Q: An exposed leucine on a strand of the target, the peptide methionine sulfoxide reductase MsrA from Methanogenium, lies against aromatic side chains of a nanobody binder.

Target: METNAGTEEMEICQITLAGGCFREIEAGLRKIPGILATVVGYTGGGEENPDYIRVSTGETGHVEAVRIAYDPTVIPLSDILDRFFCLYDPTVKEPETGSEGSQYRSAVFCHTEEDCRTTRAFIHAEEKSGNYCGPIVTEVRTAATFWPAEDCHQQYYEKMANRYRKPLF

Starting nanobody: EVQLVESGGGLVQPGGSLRLSCAASGYTVSTISHGWYRQAPGKGREFVAAIFSAGSTIYADSVKGRFTISRDNSKNTVYLQMNSLRAEDTAVYYCAAFELRPGLKSYWGQGTQVTVSS

Co-folded model of the target and the binder:
Amino acid sequence: METNAGTEEMEICQITLAGGCFREIEAGLRKIPGILATVVGYTGGGEENPDYIRVSTGETGHVEAVRIAYDPTVIPLSDILDRFFCLYDPTVKEPETGSEGSQYRSAVFCHTEEDCRTTRAFIHAEEKSGNYCGPIVTEVRTAATFWPAEDCHQQYYEKMANRYRKPLF
Amino acid sequence: EVQLVESGGGLVQPGGSLRLSCAASGYTVSTISHGWYRQAPGKGREFVAAIFSAGSTIYADSVKGRFTISRDNSKNTVYLQMNSLRAEDTAVYYCAAFELRPGLKSYWGQGTQVTVSS
Repeated sequence: METNAGTEEMEICQITLAGGCFREIEAGLRKIPGILATVVGYTGGGEENPDYIRVSTGETGHVEAVRIAYDPTVIPLSDILDRFFCLYDPTVKEPETGSEGSQYRSAVFCHTEEDCRTTRAFIHAEEKSGNYCGPIVTEVRTAATFWPAEDCHQQYYEKMANRYRKPLF
Repeated sequence: EVQLVESGGGLVQPGGSLRLSCAASGYTVSTISHGWYRQAPGKGREFVAAIFSAGSTIYADSVKGRFTISRDNSKNTVYLQMNSLRAEDTAVYYCAAFELRPGLKSYWGQGTQVTVSS
């Protein structure tokens, strides 16, 4: 006799997305059902313990990014990517900044090989769809060390809305 | 050590109310996101509600308007207020916490049973 009463392990997935200002990208993704947690930060470069000022020089190699935990039974990665690509213009190549490149460069950082395959297939389909005026320049990269940004950047727009909300009395 | 302990489940009649509690230890509840999931017999775990560290909330369509997730930072506790309960709300309810620093970690309680029946 075999029982299956509630022993299946829940799979929570992650993906890291860079598409310009991480405050804006976080705000555009946080309220989607299936997104369980977000953190903004710096990744993709070699410099350890970066901060906003250092990353803004273009000397660290880091980009501003949002790391996301999501429930794939509620929202698949392709739907997350669809929303993500609506939050910025993925055909715009950032001007060179410093020796390592702009903090605003776009990329998808894959945490699994399946993430990379899904992302590359998504980009390919989007380029064929005719929805964009040029090629998508967003890089598809393997996840690297992620450095959480300063607390003032986390959930920035939610904190600002709460801070300026008028008292009810 | 991070721990989540649910309480407040029980037997309730249809249309009734319960408040579930999730007492957290090893961290401060206002610093990370929390969620409630439920699992009915023979089904997979189902998302119910989430509260982010800044206080915003999301709900599954099946519970919107009936359930409210909240937290009390002074008691280090996350709550799920369940009103207008229905038979289909019968499940084991799990509290979860989701951390992304330095990498993805999820923390789960042992669950508390909610049974809605006359």

Which leucine is it?

A: It is target L36, met by binder F47, F52 and F98. Numbering runs sequentially along each chain, not by an antibody scheme. All structures and binding outcomes here come from computation, not experiment.

Q: The first design changes CDR3 with F98Y and L100F. F98 touches target I12 and L36, while L100 nestles among target A37, T38, V39, R67, I68 and A69. What happens?

A: The pair is predicted to impair binding severely, and the binder cannot be placed reliably. A ring may crowd the hollow around L100, or the added hydroxyl may suit its greasy surroundings poorly.

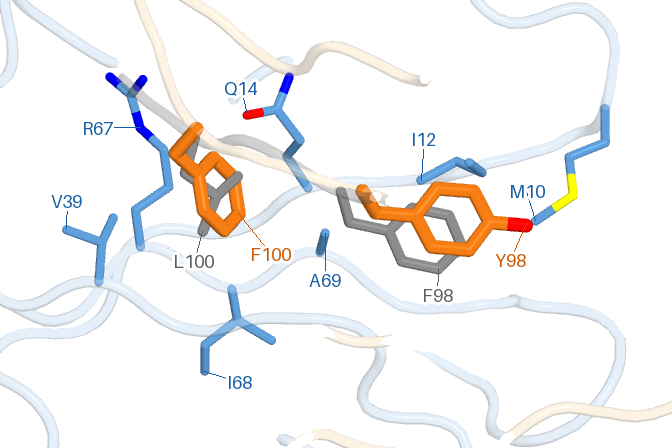
F98Y and L100F near target I12, V39 and R67, with old side chains gray, new ones orange and target residues blue. Here and below, any dashes link polar atoms that lie close in one sampled model; the text counts only contacts that most of the models share.

Q: What about S56K with L100V? S56, in CDR2, only grazes target E158.

A: Predicted binding falls steeply. No dependable pose emerges to show which change is responsible.

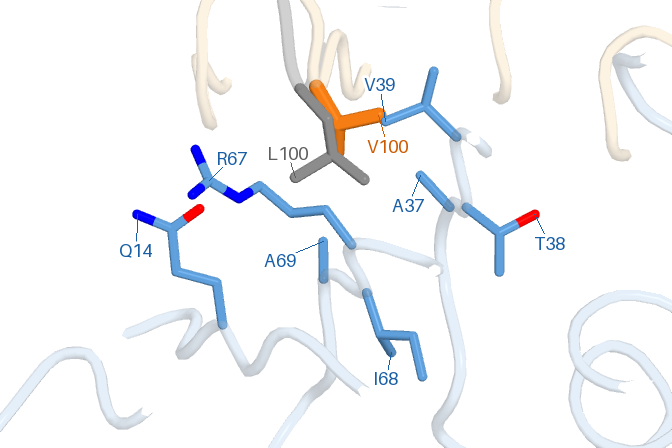
L100V beside target A37, V39 and A69.

Q: And F52W alone? This CDR2 ring rests against target R30, I35 and L36.

A: It is predicted to impair binding. The placement is uncertain, but the larger indole may not fit there.

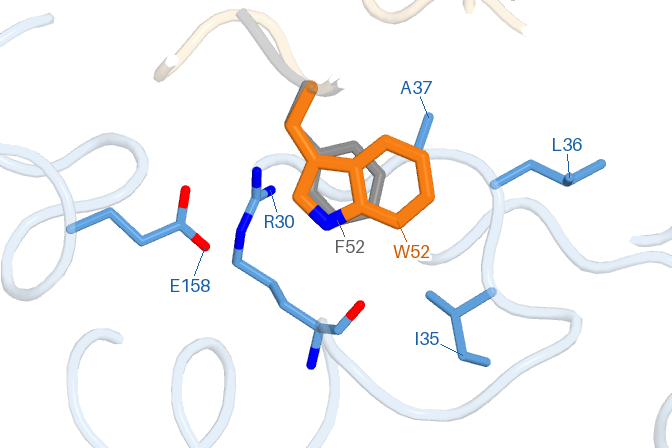
F52W laid onto the earlier pose, near target R30, I35 and L36.

Q: Suppose S56K comes with L104Y, in CDR3, where the leucine contacts target I12 and Q14.

A: Together they are predicted to impair binding greatly, leaving no trustworthy pose. Lysine is common to this loss and the earlier pairing, which makes it suspect, but it is never tested alone.

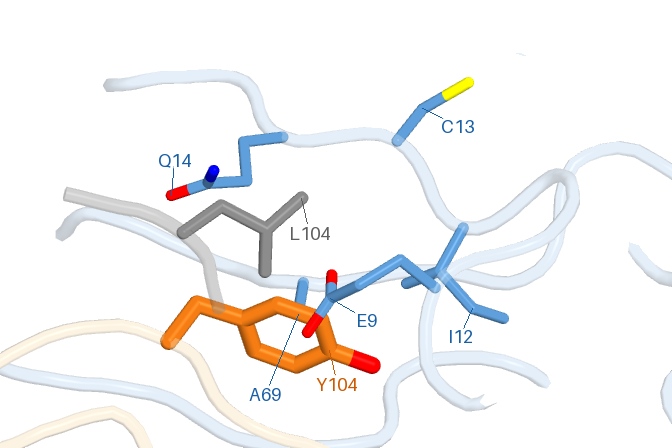
L104Y near target I12, C13 and Q14.

Q: What does L100V do by itself, in the hollow by target V39 and A69?

A: It is predicted to impair binding, though less than with S56K. The pose is unresolved; shorter, branched valine probably cannot fill the space as leucine does.

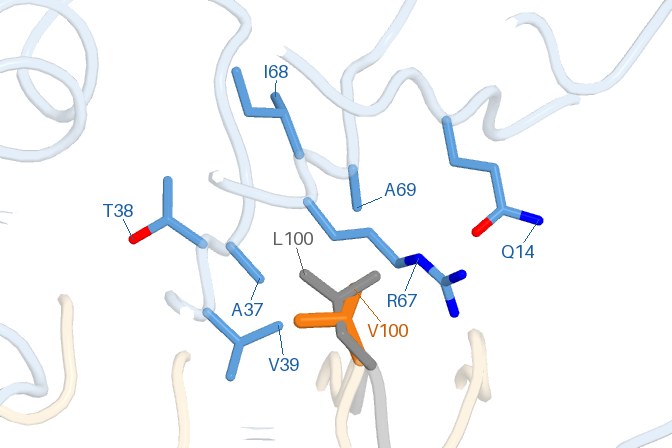
L100V among target A37, T38, V39 and R67.

Q: Next come F52L and A54D. F52 lies by target L36; A54, also in CDR2, touches target E158 and hydrogen-bonds through its backbone to target N162.

A: Predicted binding is about level, so the starting sequence remains the best design so far. L52 keeps only target L36, which binder F47 lets go. D54 forms a salt bridge with target K31 but sits near the like charge of E158, so gains and losses may cancel.

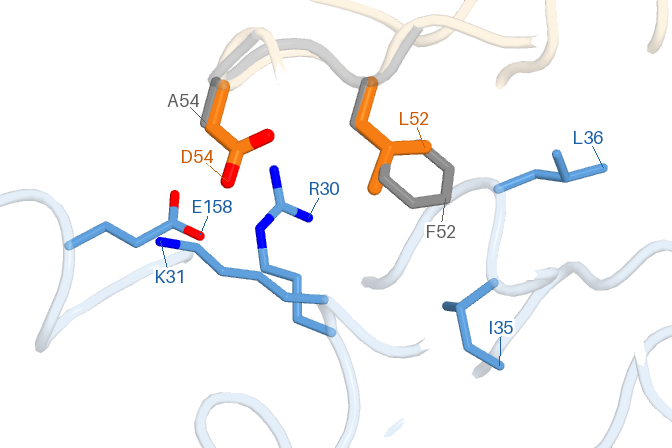
F52L and A54D near target K31, L36 and E158, with the old binder laid onto the new pose.

Q: How does I58N fare? This CDR2 isoleucine leans on target P33.

A: It is predicted to improve binding greatly and is carried forward. N58 still touches P33, but the pose shifts. Binder S53 gains a hydrogen bond to target R30, and binder P102 meets target F146 and P148. Binder F47, F52 and R101 lose target L36, R30 and P148, respectively. An amide plausibly suits this loop's exposed backbone better than a hydrocarbon does.

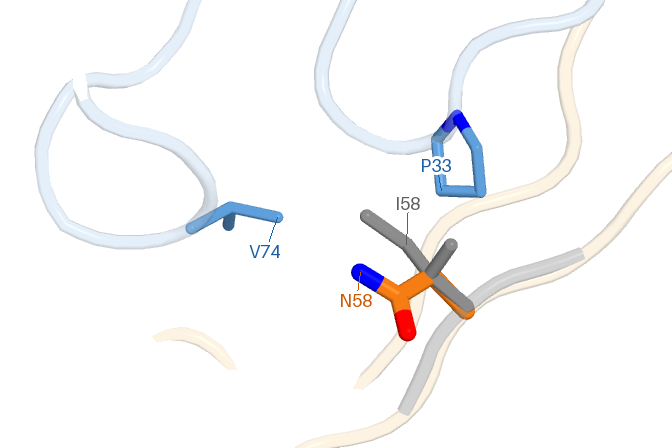
I58N near target P33 and V74, with the old binder laid onto the new pose.

Q: On that background, what of F52Y and F98W? F52 now touches target I35 and L36, and F98 touches target I12 and L36.

A: The combination is predicted to impair binding sharply. Y52 hydrogen-bonds to the backbone of I35 but no longer nestles against L36, while W98 keeps L36 and loses I12. Lost nonpolar contact may outweigh the new bond.

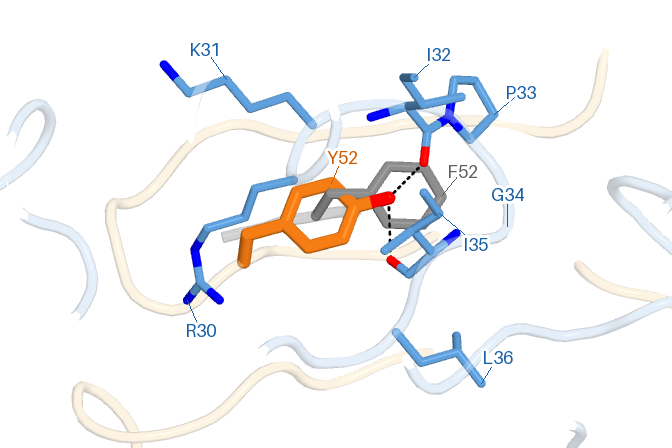
F52Y beside target R30, I35 and L36.

Q: And S33V with S106R? S33, in CDR1, hydrogen-bonds to the backbone of target L36; S106, in CDR3, has no lasting partner.

A: A large loss of binding is predicted, with no reliable placement. Valine lacks the hydroxyl for such a bond, though the bulky arginine could also be responsible.

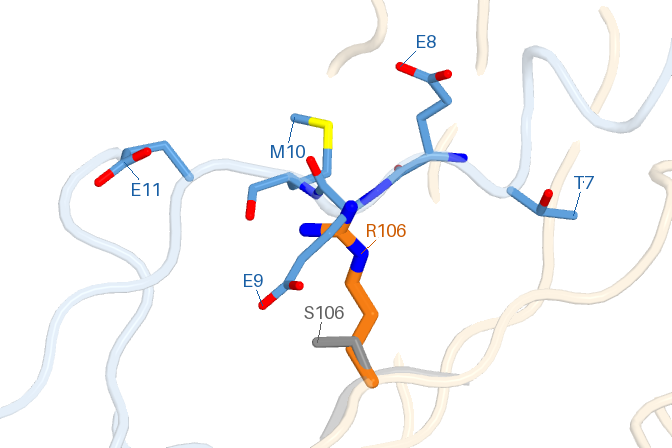
S106R laid onto the earlier pose, near target E8, E9 and E11.

Q: Now take H34N, in CDR1, with S106V. Neither old residue holds a steady contact with the target.

A: This pair is predicted to improve binding and becomes the best design so far. V106 reaches target I12, while N34 makes no regular contact. The pose shifts: binder S33, F47 and F52 pick up target A37, L36 and R30, respectively, while binder S53, F98 and P102 lose target R30, I12 and F146. Valine against isoleucine is a plausible gain, but N34 may contribute indirectly.

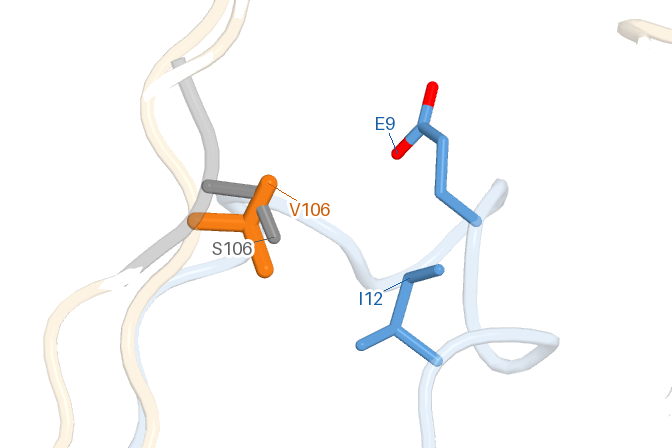
S106V near target E9 and I12.

Q: What follows from N58I with V106D? N58 now hydrogen-bonds to the backbone of target I32, and V106 touches target I12.

A: They are predicted to impair binding heavily, and the pose becomes uncertain. Isoleucine cannot make the amide's bond, and aspartate brings charge to a nonpolar contact, so both may cost something.

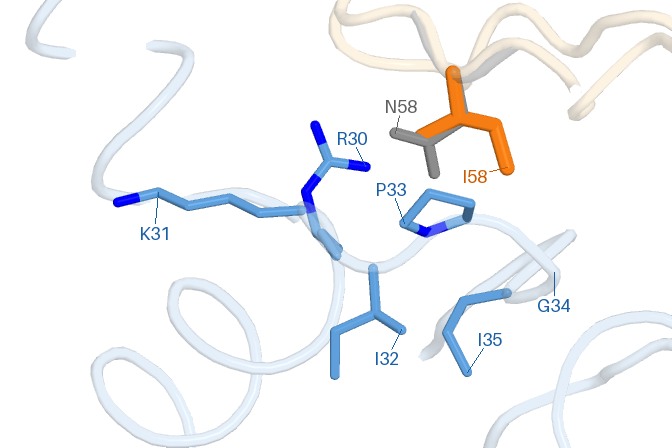
N58I laid onto the earlier pose, near target R30, I32 and I35.

Q: Binder S53, in CDR2, hydrogen-bonds to target Q155. What does S53R do?

A: It is predicted to impair binding markedly. R53 gains a salt bridge with target D151 and gives up the Q155 bond. The contacts alone do not explain so large a loss.

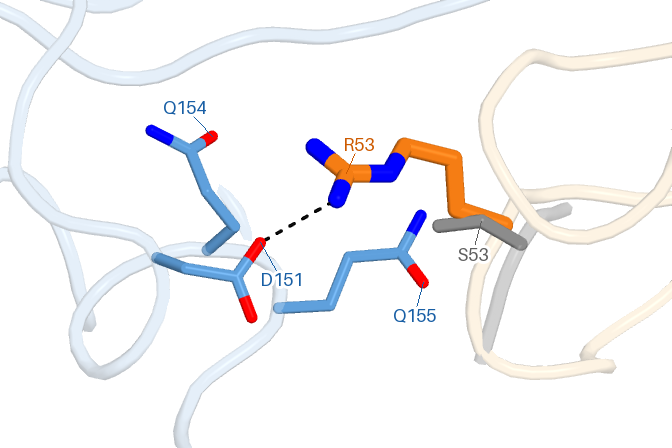
S53R near target D151, Q154 and Q155.

Q: And S53Y, replacing that same partner of target Q155?

A: Predicted binding hardly moves, and the change is not kept. The ring lies against target Q154 and Q155, perhaps making up for the hydrogen bond. Bulk alone therefore seems not to explain arginine's result.

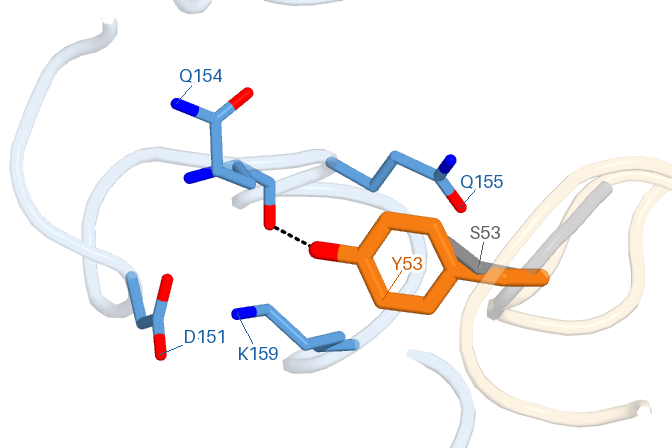
S53Y near target D151, Q154, Q155 and K159.

Q: What about S53T, again at target Q155, with T57A, a CDR2 position without a steady partner?

A: These are predicted to improve binding, and both are carried forward. T53 only brushes Q155 and A57 has no consistent contact, so the contacts offer no explanation, and neither change can take the credit.

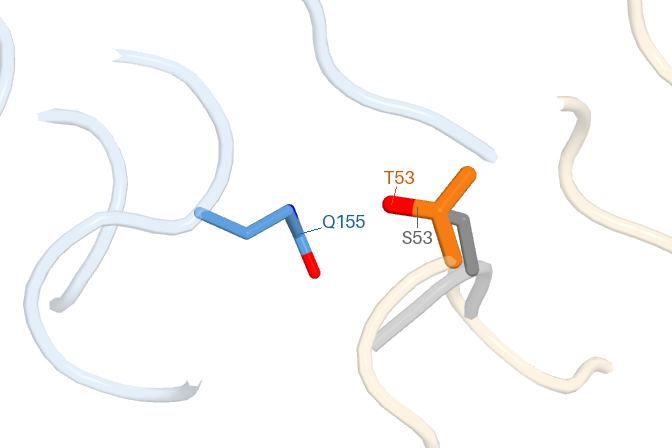
S53T beside target Q155.

Q: Does K105T matter? This CDR3 lysine has no stable contact with the target.

A: It leaves predicted binding much the same and is not retained. T105 also finds no partner, although binder T53 gains a hydrogen bond to target Q155.

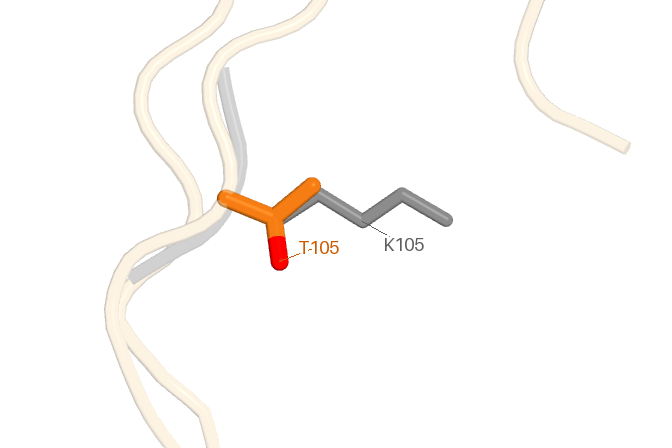
K105T, with no target residue close enough to draw.

Q: And T31S, in CDR1, where the threonine likewise has no regular partner?

A: No real difference in binding is predicted, so threonine stays. Serine makes no steady contact either, which probably explains the indifference.

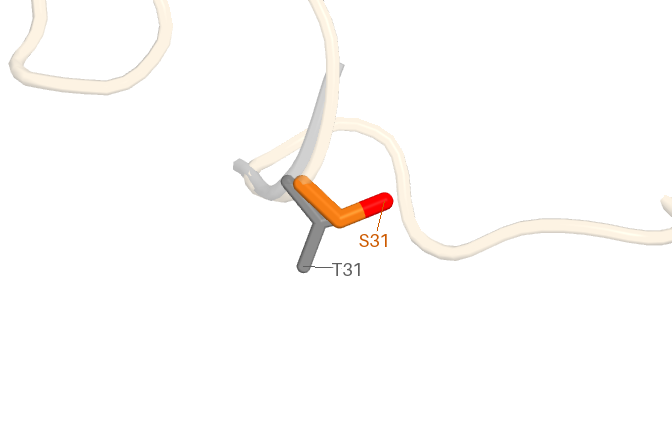
T31S, with no target residue near enough to show.

Q: Which design is best overall?

A: The one carrying H34N, S53T, T57A, I58N and S106V. It is predicted to bind far better than the start, with a confidently modelled interface.

Final nanobody: EVQLVESGGGLVQPGGSLRLSCAASGYTVSTISNGWYRQAPGKGREFVAAIFTAGSANYADSVKGRFTISRDNSKNTVYLQMNSLRAEDTAVYYCAAFELRPGLKVYWGQGTQVTVSS

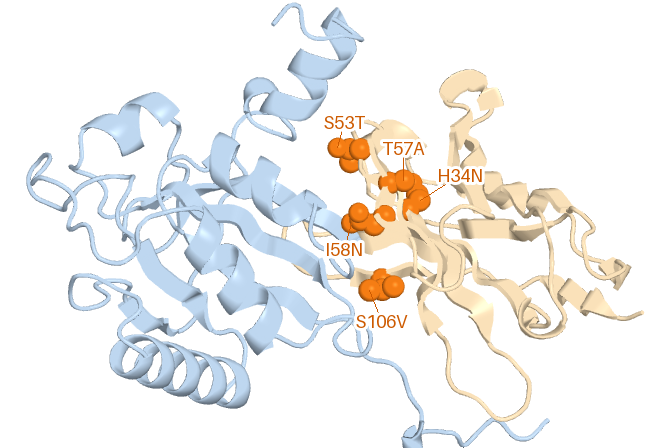
The whole final complex, with the target pale blue, the binder pale orange and side chains that differ from the start as orange spheres.

Q: What does this target want from a binder?

A: The predictions favor nonpolar cover for its strands: binder F47, F52 and F98 around target L36, leucine at binder 100 in the hollow by target V39 and A69, and binder L104 and V106 against target I12. Framework Y37 and W108 cover target M10.

Around that core, they favor small, neutral polar side chains. Binder N58, from the clearest single gain, hydrogen-bonds to the backbone of target R30, I32 and I35. Binder S33 bonds to the backbone of target L36, and binder S56 to target R30 and E158. Binder 53 accepts serine, threonine or tyrosine.

They disfavor tryptophan at binder 52, arginine at 53, isoleucine at 58 and valine at 100. Larger rings at 98, 100 and 104, valine at 33, lysine at 56 and charge at 106 also look risky, though each is seen only alongside another change.